# Design review of a nanobody against FliS

A methionine in a loop, flanked by helices bearing polar and acidic side chains, marked this site on FliS, a flagellar secretion chaperone from Bacillota. Nothing was measured: all structures and outcomes came from computational prediction.

Target sequence: MAANNPYAQYQQNAILNAKPEQLVTLLYNGAVKYTKQADMALEKKDLQAAHNAMVQVQDIITYLQATLNMDYEVSEQLDSLYEYVYNQLLQANLKKDPAILAQVLKIIEELRDTWTEALTKQAGGVQAGVGEADGGTNAG

Starting nanobody: QVQLVESGGGLVQAEGSLRLSCLVSGDVFNILSEGWYRQAPGKQREFVARILGDGTEHYADSVRGRFTISKDNSKKTLYLQMGSLQPEDTAVYYCRLIYNRSYWGQGTQVTVSS

Structure prediction before any mutation:
């Protein structure tokens, strides 16, 4: 089933041995990166580059949304948040509106920071066995 | 353009069964996720079941063991086999496909009478 992952072919070196939590970290970092690139492109009035960058963010958000483990209650809240982020990117792109894009960036940065903090608390030694025993699903 | 058309809804008595179908048309490839949601009157739309591109299935707790999701790629059709239906399963059922964004069908009504 690796052929159905849209990132498998061009991200192969980064994800061949990546654990599920490392993949989520890579995706959040990419989403932040491309959102910042879209903001810079809007400042330069390079509308094609802004469009391309916003679409890259939407692709990442769509993948995160599609692969949520719905066994967790928080995943329905994350599904709704990812849908909101996708739609705000659509509006930012249609209007070329940097204010909407700035709001999107803030949301994505908070998601990344929250995820990173959760991983750091697990890696702090108290949680060494617990995360692995629960199957390692993306709850984000 | 991608279109999703649900069918198979209807009126059924409690403890009965229905099979929903969702025909996917349009140029799609490498589908990430296909699934079913439902919305009862006055309630928010809720997750029912999905199948990922790698075949992994996921079910809401309220339907686990009673509903089965499946797909037939040659017919471009997603199915939901619903068994042991109860009145609280009454809702409009929506097919959802995630390919390059989320796409939704128009829904099919399922009504379960006591």
């Amino acid at each position: 089933m690796a052929a159905n992952n849209p990132y498998a072919q061009y991200q192969q070196n980064a994800i061949l041995n990546a654990k599920p939590e490392q993949l989520v970290t890579l995706l959040y970092n990419g989403a932040v990166k491309y959102t910042k690139q879209a903001d810079m492109a809007l400042e330069k009035k390079d509308l094609q580059a802004a469009h391309n960058a916003m679409v890259q963010v939407q692709d990442i958000i769509t993948y995160l949304q599609a692969t949520l483990n719905m066994d967790y209650e928080v995943s329905e809240q994350l599904d709704s948040l990812y849908e909101y982020v996708y739609n705000q990117l659509l509006q930012a792109n249609l209007k070329k509106d940097p204010a909407i894009l700035a709001q999107v960036l803030k949301i994505i940065e908070e998601l990344r920071d929250t995820w990173t903090e959760a991983l750091t608390k697990q890696a702090g030694g108290v949680q060494a066995g617990v995360g692995e025993a629960d199957g390692g699903t993306n709850a984000g | 353009q991608v279109q999703l058309v649900e069918s198979g809804g209807g009126l059924v008595q409690a403890e009965g069964s229905l099979r929903l179908s969702c025909l996917v048309s349009g140029d799609v490839f490498n589908i990430l996720s296909e699934g079913w949601y439902r919305q009862a009157p006055g309630k928010q739309r809720e997750f029912v079941a999905r199948i990922l591109g790698d075949g992994t299935e996921h079910y809401a707790d309220s339907v686990r063991g009673r509903f089965t999701i499946s797909k037939d790629n040659s017919k471009k059709t997603l199915y939901l086999q619903m068994g042991s239906l109860q009145p609280e399963d009454t809702a409009v059922y929506y097919c959802r496909l995630i390919y390059n964004r989320s796409y939704w069908g128009q829904g099919t009504q399922v009504t379960v009478s006591s």

Numbering ran sequentially along each chain, not by an antibody scheme. A script made each trial's swaps on the baseline, the best design up to that point.

1. Serine went in place of Tyr99 and leucine in place of Ser102, both in the binder's CDR3. Tyr99 had grazed target Thr62, and Ser102 target Gln65 and Glu83. With these swaps, the binder was predicted to rank above the baseline, and both were kept. Ser99 made a backbone hydrogen bond to Thr62, while Leu102 lay against target Gln65, Glu83 and Tyr86, with a backbone hydrogen bond to the last. Binder Asn100 and Trp104 gained hydrogen bonds to target Gln58 and Glu83 respectively, though binder Arg101 left Tyr86. The loop probably sat more snugly, but neither swap could be credited alone.

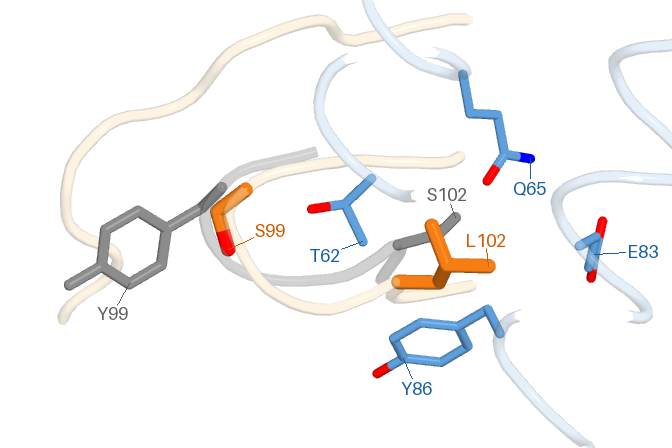
Serine in place of Tyr99 and leucine in place of Ser102, with old side chains gray, new ones orange, and target Thr62, Gln65, Glu83 and Tyr86 blue. The close-ups each come from a single predicted structure, whose polar contacts are dashed; only those that persist from model to model count as bonds in the text.

2. Leucine went in place of Arg96, a CDR3 residue that had formed a salt bridge with target Asp79. The prediction: a far worse binder, so arginine stayed. The variant could not be placed reliably on FliS, which suggested that the charge pair helped anchor the complex.

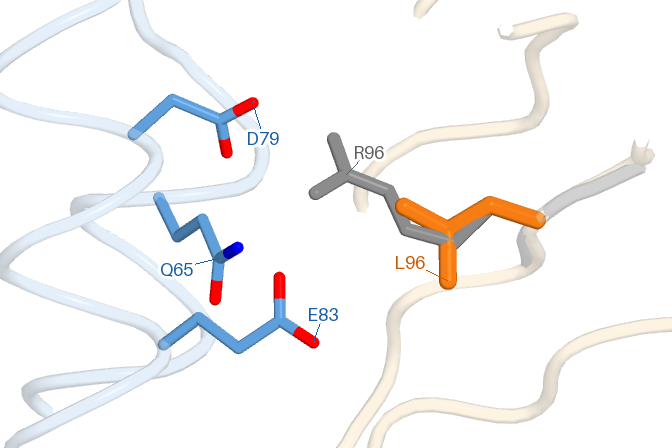
Leucine in place of Arg96, laid onto the earlier pose beside target Gln65, Asp79 and Glu83.

3. Tyrosine went in place of His58 in CDR2, where histidine had rested against target Asn69 and Met70. Relative to the baseline, the swap made the modelled interaction stronger, and it was carried forward. Tyr58 kept both contacts and reached target Asp71, while binder Arg50 traded its contacts with target Leu68 for a salt bridge to target Asp79. The larger ring probably covered the methionine loop more fully.

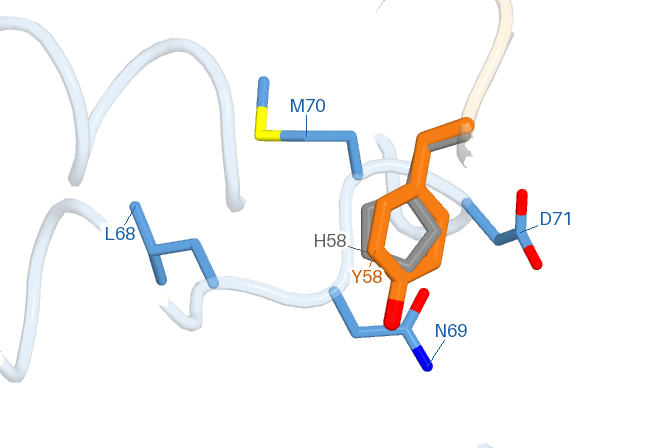
Tyrosine in place of His58, with target Leu68, Asn69, Met70 and Asp71.

4. Serine went in place of Leu32 in CDR1, and asparagine in place of Ser99 in CDR3. Leu32 had leaned on target Tyr63 and Ala66, and Ser99 had bonded through its backbone to target Thr62. The variant's predicted binding paralleled the baseline's, and neither swap was kept. Ser32 only brushed Ala66, while Asn99 preserved the backbone bond. The leucine's packing seemed dispensable, unless the swaps offset each other.

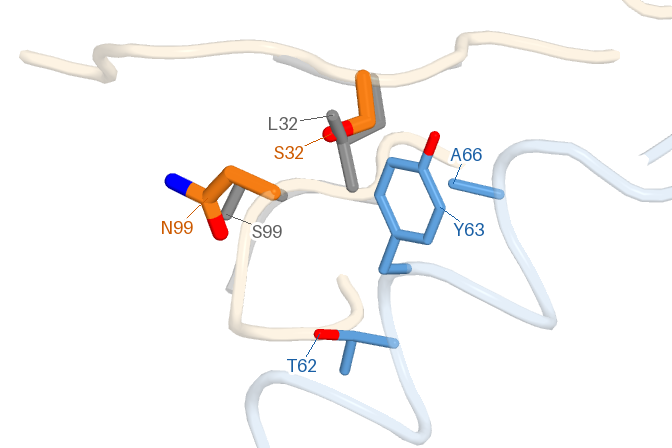
Serine in place of Leu32 and asparagine in place of Ser99, with target Thr62, Tyr63 and Ala66.

5. Threonine in place of Ser99 added a methyl group to the CDR3 residue whose backbone had bonded to target Thr62. Computed affinity showed no real departure from the baseline, so serine remained. Thr99 made only glancing contact with Thr62, suggesting that this hydrogen bond contributed little by itself.

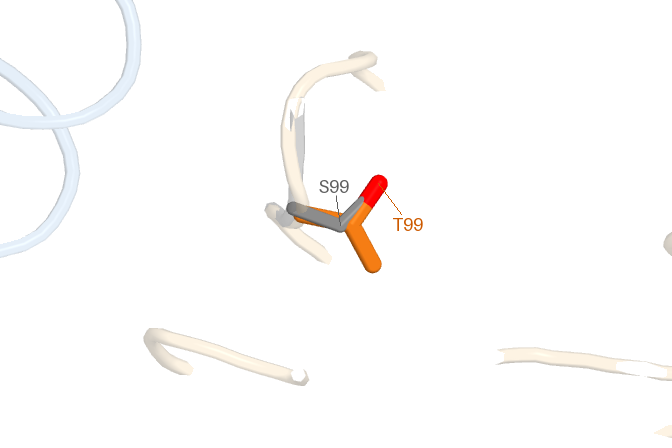
Threonine in place of Ser99, with no target residue close enough to be drawn.

6. Asparagine went in place of Ser33, a CDR1 residue that had sat against target Ala66. With this swap, the binder was expected to rank alongside the baseline, which was retained. Asn33 kept the contact and hydrogen-bonded to the Ala66 backbone, but binder Arg50 lost its own bond there. One bond may simply have replaced another.

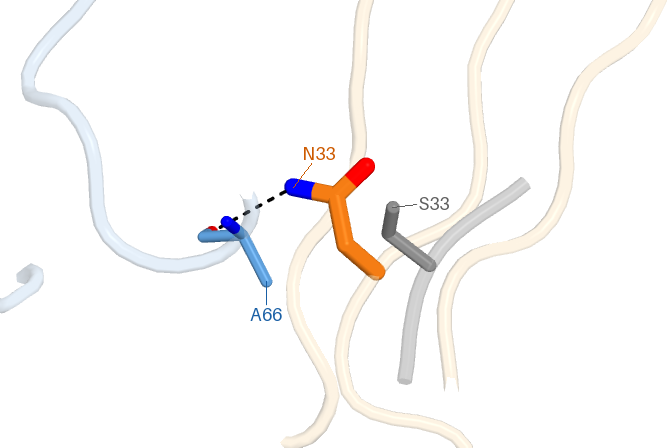
Asparagine in place of Ser33, beside target Ala66.

7. Phenylalanine went in place of Leu102 in CDR3. The leucine had touched target Gln65, Glu83 and Tyr86, with a backbone hydrogen bond to Tyr86. The computed result: a much worse binder, and the swap was dropped. Phe102 touched the same residues plus target Thr62, but the backbone bond disappeared and binder Leu32 lost target Tyr63. The rigid ring may have pushed the loop out of its seat.

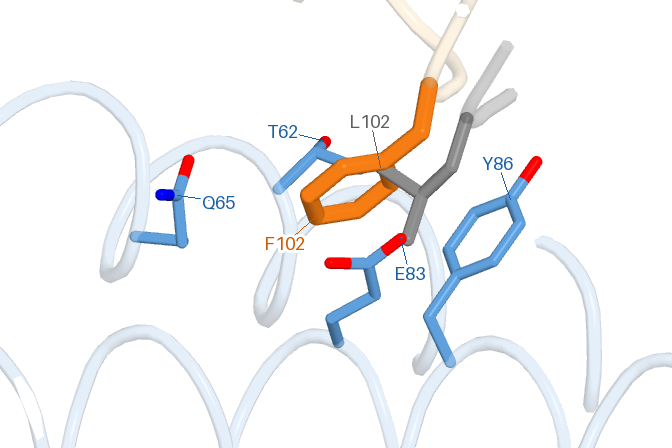
Phenylalanine in place of Leu102, with target Thr62, Gln65, Glu83 and Tyr86.

8. Phenylalanine went in place of Leu52, a CDR2 residue that had only skimmed target Ala66. The swap made the predicted interaction far weaker than the baseline's, and leucine stayed. Phe52 pressed against target Ala66 and Thr67, but binder Arg50 lost its salt bridge to target Asp79, and binder Leu102 lost target Gln65. Local packing apparently came at the expense of the wider fit.

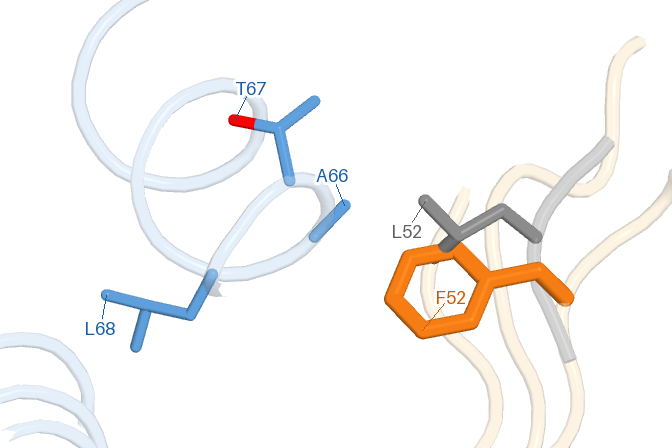
Phenylalanine in place of Leu52, with target Ala66, Thr67 and Leu68.

9. Tyrosine went in place of Ser33, the CDR1 neighbor of target Ala66. In modelled binding, the variant greatly underperformed the baseline and was discarded. No dependable pose emerged. Since asparagine had been tolerated here, the space probably admitted modest growth but not an aromatic ring.

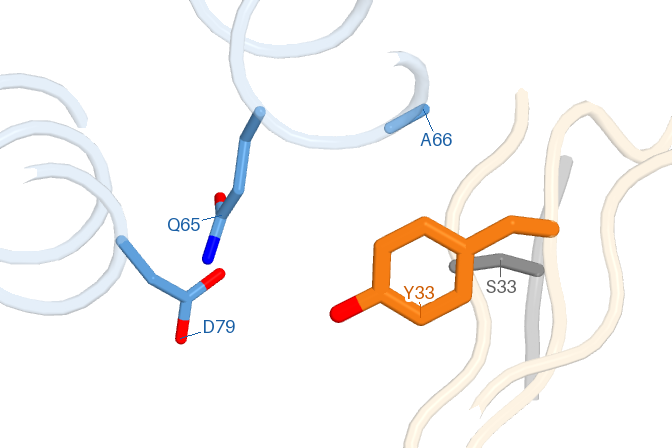
Tyrosine in place of Ser33, with target Gln65, Ala66 and Asp79.

10. Lysine went in place of Ile98 in CDR3, where isoleucine had nestled against target Thr62, Gln65 and Ala66. Predicted affinity declined steeply from the baseline, so isoleucine remained. The binding geometry was too uncertain to read contacts from. Burying a charge against this uncharged patch of helix was probably costly.

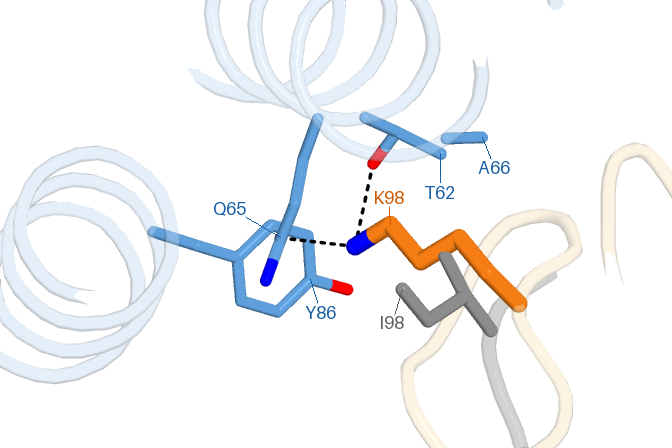
Lysine in place of Ile98, with target Thr62, Gln65, Ala66 and Tyr86.

11. Lysine went in place of Arg50 in CDR2. On the target, the arginine had hydrogen-bonded to the backbones of Gln65 and Ala66, touched Met70 and formed a salt bridge with Asp79. With lysine, the binder was predicted to rank above the baseline, and it became the new baseline. Lys50 bonded to the backbones of target Ala66 and Leu68 and still touched Met70, without the salt bridge. Binder Arg96 lost a salt bridge to target Glu83, and binder Leu102 lost target Gln65. The compact ammonium group may have suited the backbone carbonyls at the helix end well enough to outweigh these losses.

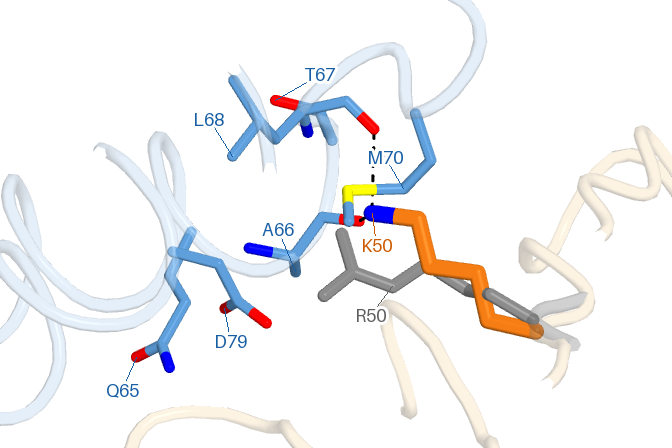
Lysine in place of Arg50, with target Gln65, Ala66, Leu68, Met70 and Asp79.

12. Glycine went in place of Arg96, the CDR3 salt-bridge partner of target Asp79. The modelled outcome: a far poorer binder, which was not kept. As with leucine, no trustworthy pose was found. The shared result from such different residues pointed to the missing positive charge.

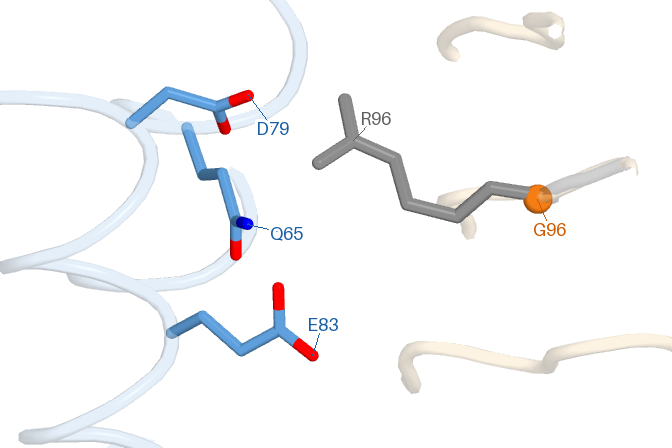
Glycine in place of Arg96, laid onto the earlier pose beside target Gln65, Asp79 and Glu83.

13. Tyrosine went in place of Ser33 in CDR1, and methionine in place of Ile98 in CDR3. Both old residues had touched target Ala66, and Ile98 also target Thr62 and Gln65. Relative to the baseline, the pair made the computed interaction much weaker and was set aside. The complex had no well-defined arrangement. Tyr33 alone had already done similar harm, so methionine's effect remained unknown.

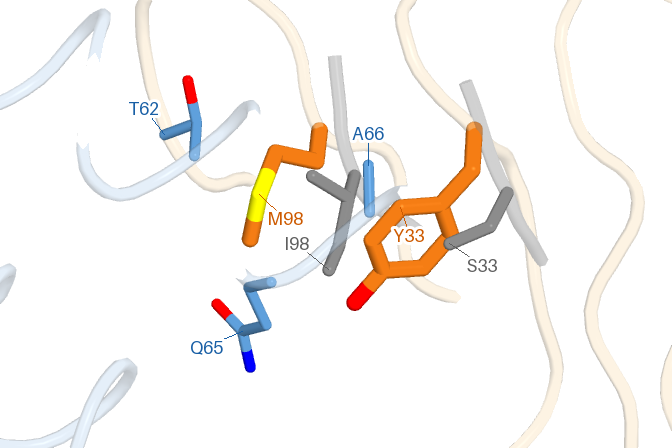
Tyrosine in place of Ser33 and methionine in place of Ile98, with target Thr62, Gln65 and Ala66.

14. Valine went in place of Tyr58, the CDR2 residue lying across target Asn69, Met70 and Asp71. The variant's expected binding fell far short of the baseline's, and tyrosine stayed. Its placement on FliS was unresolved. A short, branched side chain probably could not span a loop that histidine had covered partly and tyrosine more fully.

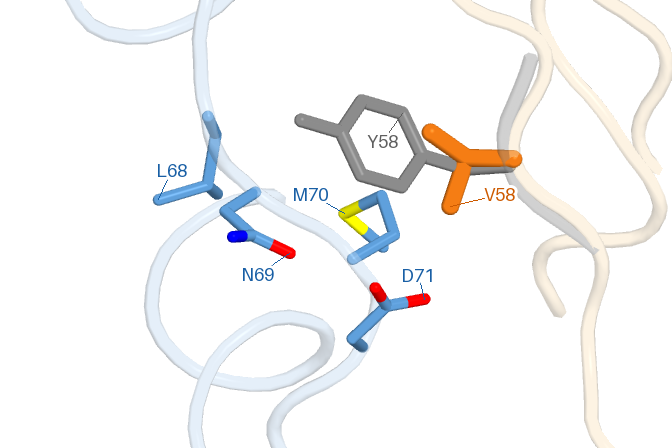
Valine in place of Tyr58, laid onto the earlier pose beside target Leu68, Asn69, Met70 and Asp71.

15. Phenylalanine went in place of Ile98, the CDR3 contact for target Thr62, Gln65 and Ala66. Computed affinity dropped sharply from the baseline, and the swap was rejected. Phe98 touched the same residues, and binder Ser33 traded packing for a hydrogen bond at Ala66. However, binder Asn100 and Leu102 lost their backbone bonds to target Gln58 and Tyr86 respectively. The extra bulk plausibly lifted CDR3 from the helices.

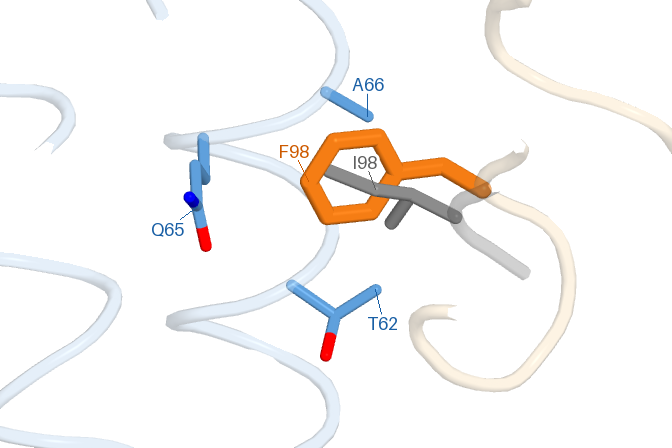
Phenylalanine in place of Ile98, with target Thr62, Gln65 and Ala66.

16. Tyrosine went in place of Asn30, a CDR1 residue with no consistent target contact. With this swap, the binder was predicted to rank level with the baseline, which stood. Tyr30 grazed target Asn5, Pro6 and Asp59, and binder Leu102 regained target Gln65. These contacts were probably too marginal to matter.

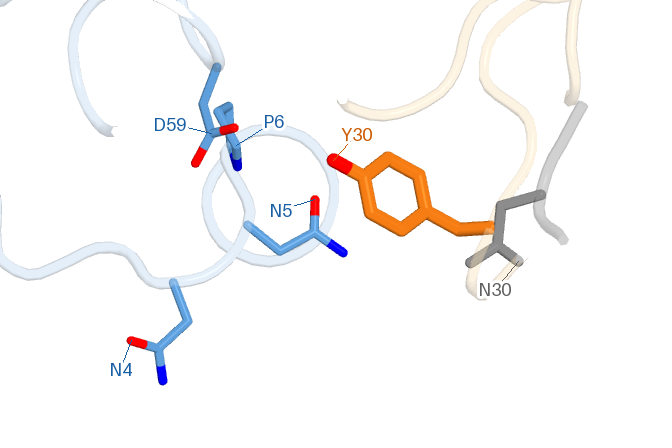
Tyrosine in place of Asn30, with target Asn4, Asn5, Pro6 and Asp59.

The best design came from trial 11 and was predicted to bind far better than the start. It carried lysine in place of Arg50, tyrosine in place of His58, serine in place of Tyr99 and leucine in place of Ser102.

Final nanobody: QVQLVESGGGLVQAEGSLRLSCLVSGDVFNILSEGWYRQAPGKQREFVAKILGDGTEYYADSVRGRFTISKDNSKKTLYLQMGSLQPEDTAVYYCRLISNRLYWGQGTQVTVSS

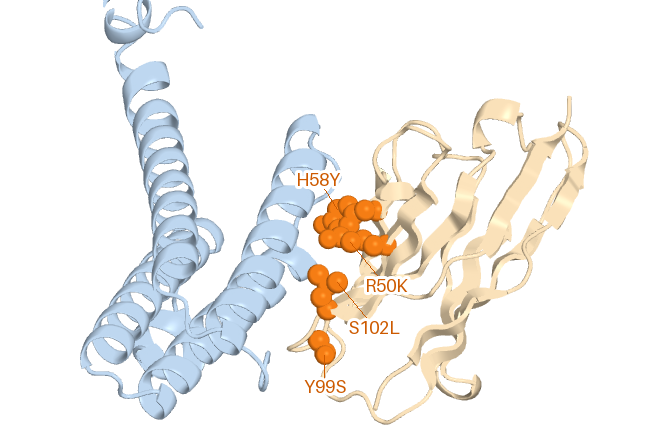
The final complex, with the target pale blue, the binder pale orange and the side chains that differ from the start as orange spheres.

Along the target's helices, the predictions favored a binder with positively charged Arg96 opposite Asp79 and medium-sized aliphatic side chains in CDR3: Ile98 against Thr62, Gln65 and Ala66, and Leu102 against Glu83 and Tyr86. At the target's Met70 loop, they favored an aromatic ring at binder position 58, with tyrosine the best tried, and lysine at binder position 50 to meet the backbone of Ala66 and Leu68. The framework supplied further contacts, all untested: binder Tyr37 with target Asp79, Phe47 with target Met70 and Glu76, Arg64 with target Asp71, and Trp104 with target Glu83.

Binder positions 30, 32 and 99 appeared tolerant, and position 33 accepted serine or asparagine. The predictions disfavored removing the binder's charge at 96, adding one at 98, shrinking 58 to valine, and placing aromatic rings at 33, 52, 98 or 102. Where those rings could be modelled, they packed against FliS but cost backbone hydrogen bonds or a salt bridge.